# Nanobody substitutions against a DUF952 domain-containing protein

Target, a DUF952 domain-containing protein from Pseudomonadota: MSKIVFKIVTVREWSKATIDGVYSGSADDRRDGFIHLSAQHQLPGTLEKHFKDKGDLVLIAFEASTLGPELKWEQSRGGDLFPHLYGNLSVSEAMWQRHLQNDENGIPRIEEEWFVC

Starting nanobody, numbered sequentially: QVQLQESGGGLVQAGGSLRLSCATSTHLSSIFAIAWFRQAPGKEREFVAVLVLSDGLTDYANSVKNRFTISRDNAKNTVYLQMNSLKPEDTAVYYCAANLLYTILKEREEYSNWGQGTQVTVSS

A model of the two together, with the target as the first chain:
């Protein structure tokens, strides 16, 4: 299981979380009953499938061990295991935050150097 | 590297108003949030108000809600704190601070870019 998990969030939603101290999930997360997270290798597919042509996004990194037993790795369509958090994210537990810029195809770009050390 | 300069402090009678200004050395679009803190003699610096510059979200300390308003002028790279119905307990040095990192906005420890402060004194 990955040691670091990630949330893609709009600047608007994360701005509110930075005021409140806690992030309670997107509308989809609340509908599903847990916060959808990604492992590093799952980010490209998630960005292309769900975030193409979206502006004002932030990538937030969390150490999986700090999220505790409410972090579950559960199967989705396609058979891959995805990290689901049955709880909230504490803003103070975020390891880092990166604003995402879209590439020429409208897909938010991640930089390999963000994931080293 | 963002430099901040407060102005507009002074002496005012209770019930009066002042407007503080926080001029920034960079365009406001390059800053995530600007906050105002204040420090009364013998007390720790406390949160007053915050403005998230990308989307206009604001929040205020309970002691100043409905009396203070934070606002901006992008053309002047300036954030304002309008202080109405001032009370003697509002007497403090007021500081503006910039957050560039998307971190918790009401904690003074999350700010590394501060102005020099401007004195506000409210007489009874």
């Amino acid at each position: 299981m990955s040691k670091i998990v990630f949330k893609i969030v709009t600047v608007r939603e994360w701005s509110k979380a930075t005021i409140d101290g806690v992030y309670s999930g997107s509308a989809d997360d609340r509908r599903d009953g847990f916060i959808h997270l990604s492992a590093q290798h799952q980010l490209p597919g998630t960005l292309e499938k769900h975030f193409k042509d979206k502006g004002d996004l932030v990538l937030i990194a969390f150490e999986a061990s700090t999220l505790g037993p409410e972090l579950k790795w559960e199967q989705s369509r396609g058979g891959d295991l995805f990290p689901h958090l049955y709880g909230n994210l504490s803003v103070s537990e975020a390891m880092w935050q990166r604003h995402l810029q879209n590439d020429e195809n409208g897909i938010p770009r991640i930089e390999e150097e963000w994931f080293v050390c | 590297q963002v430099q901040l300069q407060e102005s507009g402090g002074g002496l005012v009678q209770a019930g009066g108003s002042l407007r503080l200004s926080c001029a920034t050395s960079t365009h406001l679009s390059s800053i995530f949030a600007i906050a105002w803190f204040r420090q009364a003699p013998g007390k720790e610096r406390e949160f007053v108000a915050v403005l998230v510059l990308s989307d206009g979200l604001t929040d205020y300390a309970n002691s100043v809600k409905n009396r203070f308003t934070i606002s901006r002028d992008n053309a002047k790279n300036t954030v304002y704190l309008q202080m109405n119905s001032l009370k003697p307990e509002d007497t403090a040095v007021y500081y503006c601070a910039a957050n560039l990192l998307y971190t918790i906005l009401k904690e003074r420890e999350e700010y590394s870019n501060w102005g020099q402060g401007t004195q506000v004194t409210v007489s009874s």

All structures and binding effects here are computed predictions, not experimental findings.

## T103N

Q: Binder T103, in CDR3, grazes target T18 and Q97. Should I expect T103N to leave binding intact, or change it?

A: Change it, much for the worse, with no reliable predicted pose to show why. The starting design remains the reference, the best so far.

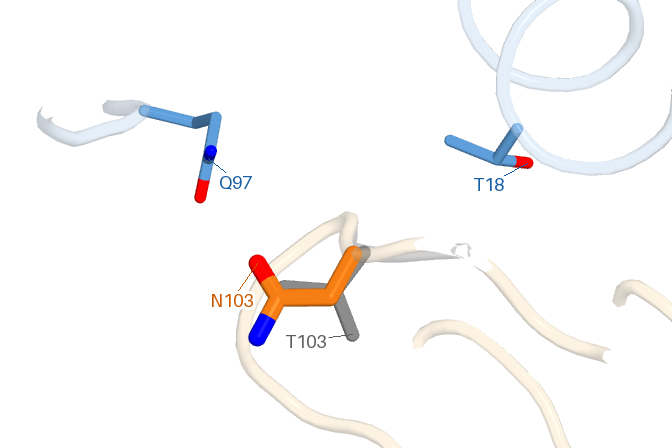
T103N beside target T18 and Q97, with the old side chain gray, the new one orange and target residues blue. In every panel, a dashed line is a polar contact in that particular model; the discussion ignores those that don't recur across predictions.

## Y102S

Q: Binder Y102, in CDR3, rests against target W14, V58 and Q97, with a backbone hydrogen bond to W14. Would Y102S be expected to raise or lower binding?

A: Lower it sharply, most likely. No convincing complex emerges, perhaps because serine cannot cover the surface an aromatic ring does.

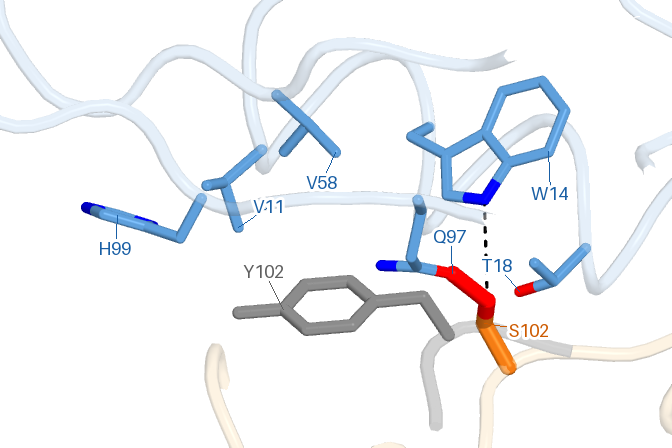
Y102S among target W14, V58 and Q97.

## S54D/D55G/L57S/L101K

Q: In the binder's CDR2, S54 brushes target V11 and S15, D55 brushes R12 and S15, and L57 lies against S15 and K16. CDR3's L101 grazes target Q97. What does S54D/D55G/L57S/L101K do to affinity?

A: It greatly lowers predicted affinity. The binder's placement becomes uncertain, and no single substitution can be blamed.

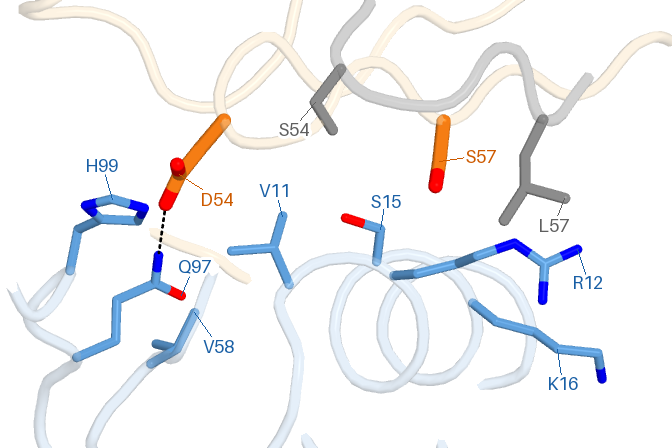
L57S and S54D with target V11, R12, S15 and K16.

## D55E

Q: Binder D55 only skims target R12 and S15. Does D55E make this a weaker binder?

A: No, it is predicted to be stronger and becomes the reference. E55 settles against target V11 and R12 and forms a salt bridge with R12. Glutamate's extra methylene probably brings the negative charge within reach of the arginine.

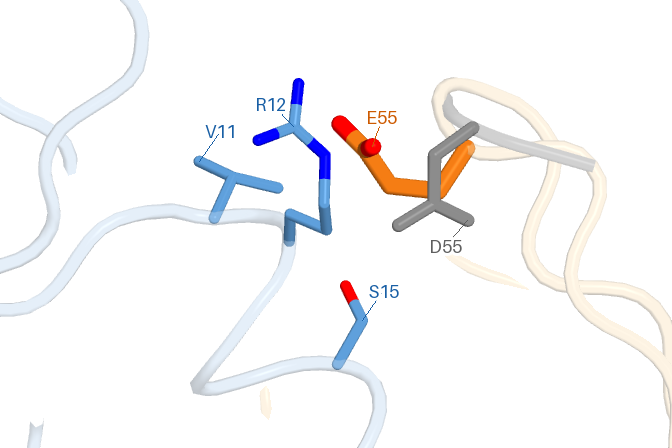
D55E beside target V11, R12 and S15.

## L105Y

Q: Binder L105, in CDR3, leans on target T18, and their backbones share a hydrogen bond. Does the L105Y variant bind more tightly than the reference?

A: No, far less tightly in the prediction, with no dependable pose. The bulkier ring may keep the backbones from pairing.

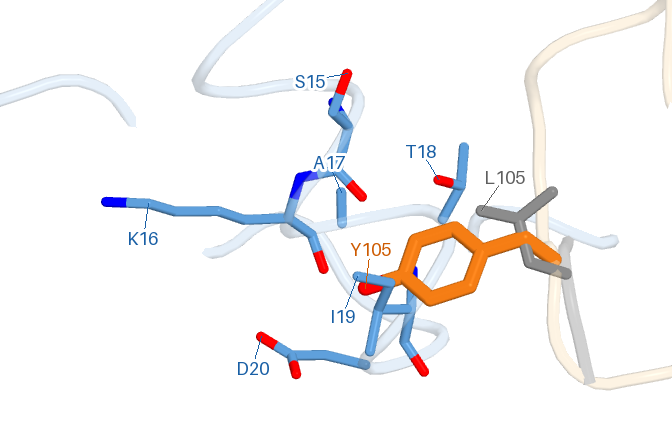
L105Y laid onto the reference pose, near target T18 and I19.

## F32Y

Q: Binder F32, in CDR1, sits against target S15 and T18. Would ordering F32Y give me a better binder?

A: Yes, a better predicted binder, so the reference now carries F32Y/D55E. Y32 stays against S15 and hydrogen-bonds to both S15 and T18. Its added hydroxyl appears to suit these small polar residues.

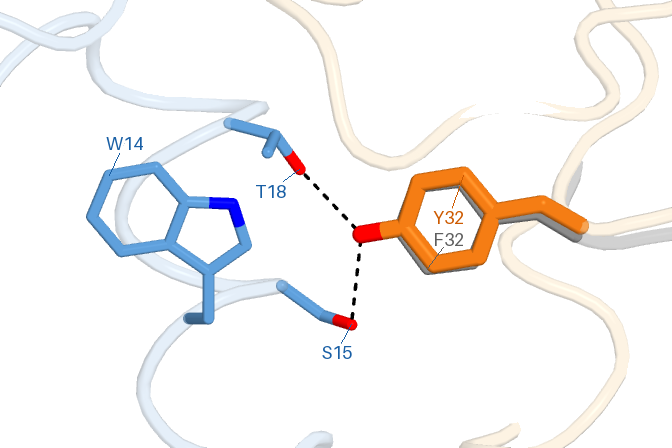
F32Y beside target W14, S15 and T18.

## Y32F/E55D/Y102F/I104N

Q: Binder Y32 hydrogen-bonds to target S15 and T18, while E55 meets V11 and R12 near the target's like-charged D56. In CDR3, Y102 covers target V11, W14, V58, Q97 and H99, and I104 touches G21. Should I expect Y32F/E55D/Y102F/I104N to change binding?

A: Yes, predicted binding is far worse, with no trustworthy pose. Undoing both earlier gains plausibly contributes, though the effects cannot be separated.

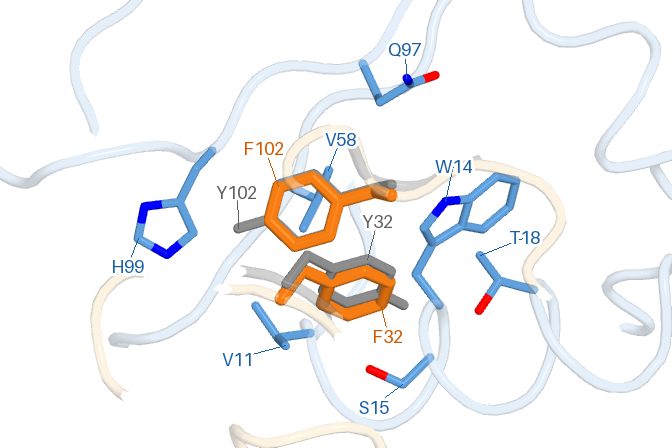
Y102F and Y32F with target W14, S15, T18 and Q97.

## Y102F

Q: Binder Y102 contacts target V11, W14, V58, Q97 and H99, with a backbone hydrogen bond to W14. Would Y102F alone be expected to raise or lower binding?

A: Lower it, most likely. F102 lacks the hydroxyl yet keeps all those contacts, so they do not explain the decline.

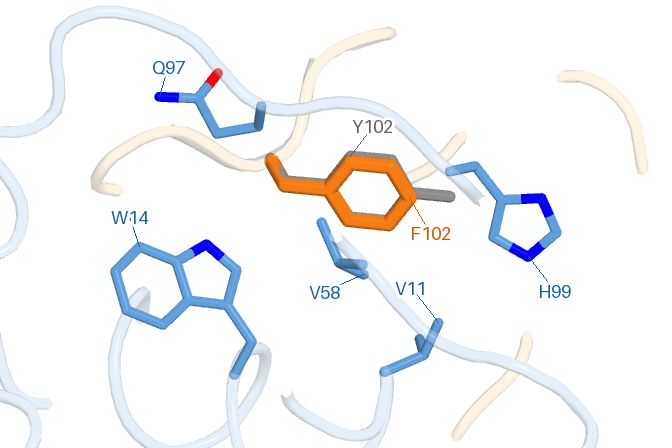
Y102F among target V11, W14, V58, Q97 and H99.

## Y32I/D59N/I104Y/L105I

Q: Binder Y32 bonds to target S15 and T18, and CDR2's D59 rests on target I19. Binder I104 and L105 meet target G21 and T18, respectively. What does Y32I/D59N/I104Y/L105I do to affinity?

A: Computed affinity falls steeply, and the binder cannot be placed reliably. Losing Y32's hydroxyl is one possible cause among several.

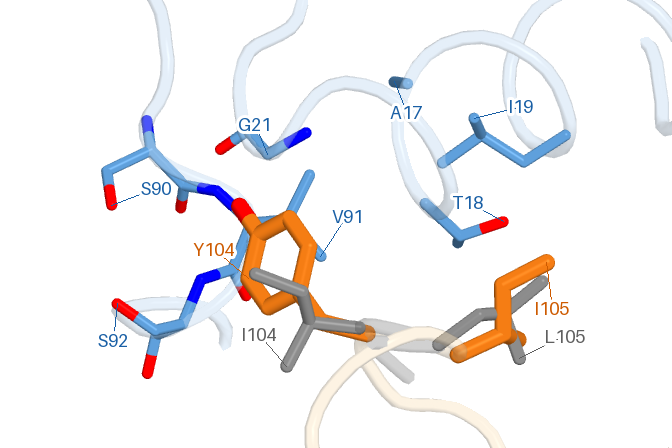
I104Y and L105I laid onto the reference pose, near target T18, G21 and V91.

## I104L

Q: Binder I104 lies against target G21. Does I104L make this a weaker binder?

A: No, predicted binding is about the same, and the reference keeps I104. Leucine retains G21 and also reaches target V91 and S92, suggesting that either hydrophobic shape fits. Added contacts need not bring a gain.

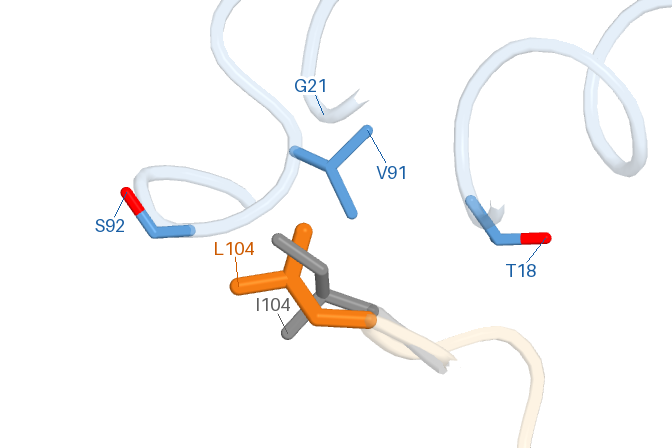
I104L beside target G21, V91 and S92.

## L57T/D59E/T103P/I104V

Q: Binder L57 contacts target S15 and K16, D59 meets I19, and I104 meets G21. Binder T103 skims target T18, V91 and Q97. Does the L57T/D59E/T103P/I104V variant bind more tightly than the reference?

A: No, it is predicted to bind far less tightly, without a clear pose. Proline might distort CDR3, or the smaller side chains might loosen packing, but neither effect is isolated.

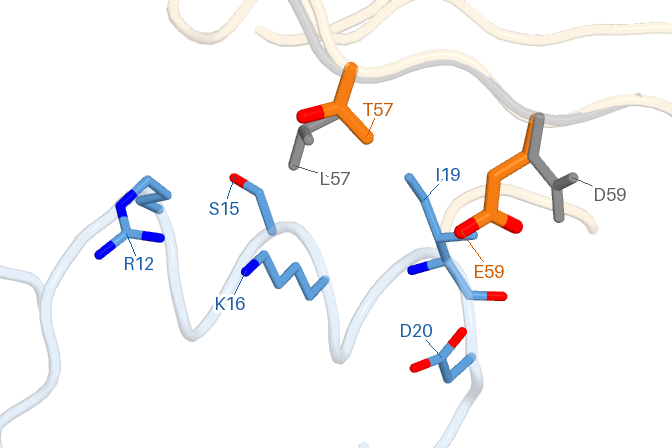
L57T and D59E laid onto the reference pose, near target S15, K16, I19 and D20.

## L101G

Q: Binder L101 only grazes target Q97. Would ordering L101G give me a better binder?

A: No, a roughly equivalent one by prediction, so the reference stands. G101 makes no lasting contact. Binder Y102 gains target T18 and a hydrogen bond to H99, but loses V11 and the backbone bond to W14. Binder I104 gains target V91, while binder V52 leaves S15. These trades may cancel out.

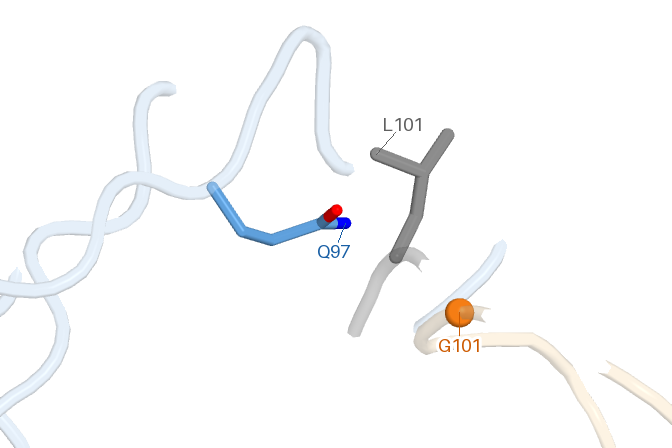
L101G beside target Q97.

## Y32N

Q: Binder Y32 rests on target S15 and hydrogen-bonds to S15 and T18. Should I expect Y32N to leave binding intact, or change it?

A: Expect a large change for the worse. N32 has no stable target contact, so it is probably too short, although polar. CDR3 also shifts: Y102 exchanges its backbone bond to target W14 for one to Q97, bonds to H99 and loses V58, while I104 moves from target G21 to V91.

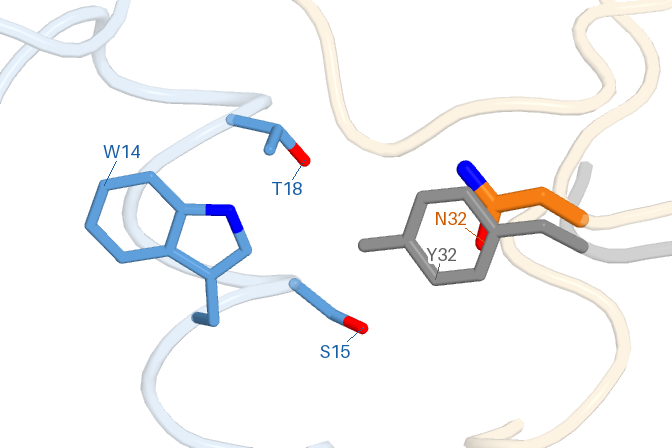
Y32N beside target W14, S15 and T18.

## L101G/Y102F/I104L/E110K

Q: In the binder's CDR3, L101 brushes target Q97, Y102 covers the patch around W14, I104 meets G21, and E110 has no persistent contact. Would L101G/Y102F/I104L/E110K be expected to raise or lower binding?

A: Raise it, most likely, and this variant becomes the reference. F102 adds target T18 but loses the backbone bond to W14, and L104 adds V91 and S92. Neither G101 nor K110 holds a target contact. Binder V52 leaves target S15, and binder D59 nears the target's like-charged D20.

Alone, Y102F is unfavorable, L101G and I104L are neutral, and E110K is untested. Glycine's flexibility might help the other side chains settle, or the charge reversal might matter, but the credit belongs to the set.

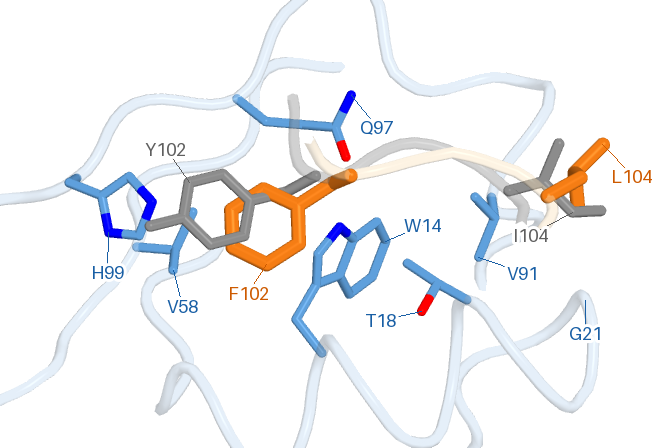
Y102F and I104L with target W14, T18, G21 and V91.

## R108P

Q: Binder R108, in CDR3, makes no sustained target contact. What does R108P do to affinity?

A: Nothing meaningful; predicted affinity holds steady, and the reference keeps R108. P108 does not engage the target either, which may explain the tolerance.

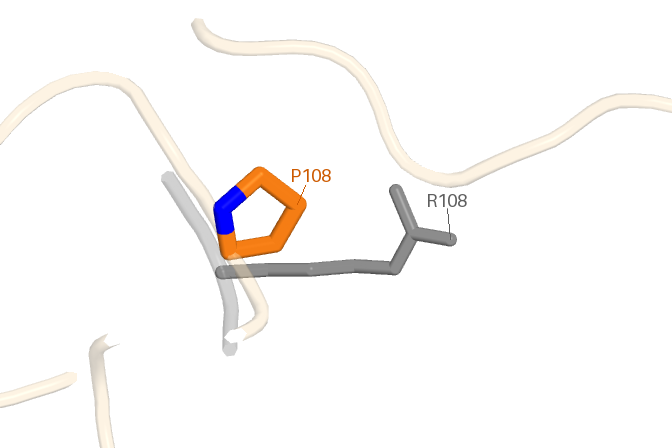
R108P, with no target residue close enough to draw.

## What this target wants from a binder

The best design carries F32Y/D55E/L101G/Y102F/I104L/E110K. Its predicted binding is far better than the starting design's, and its interface is modelled with confidence.

Final sequence: QVQLQESGGGLVQAGGSLRLSCATSTHLSSIYAIAWFRQAPGKEREFVAVLVLSEGLTDYANSVKNRFTISRDNAKNTVYLQMNSLKPEDTAVYYCAANLGFTLLKEREKYSNWGQGTQVTVSS

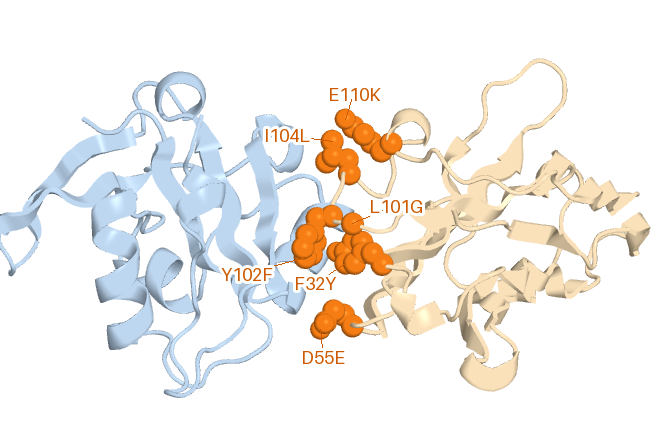
The final complex, with the target pale blue, the binder pale orange and side chains that differ from the start as orange spheres.

Along the target helix from V11 to D20, the predictions favor polar side chains with enough reach: tyrosine at binder position 32 to hydrogen-bond with S15 and T18, and glutamate at 55 to pair with R12. Binder L57 lies against target R12, S15 and K16, while binder V52, D59 and K106 gather around I19.

In CDR3, they favor an aromatic ring at 102 against target W14, V58, Q97 and H99, with phenylalanine coming out ahead only alongside L101G/I104L/E110K. Leucine or isoleucine suits 104, near target G21, and leucine suits 105, where the backbone pairs with target T18.

The predictions argue against asparagine at 32 or 103, serine at 102 and tyrosine at 105. Light contact does not guarantee freedom to substitute: L101G is tolerated, while T103N is not.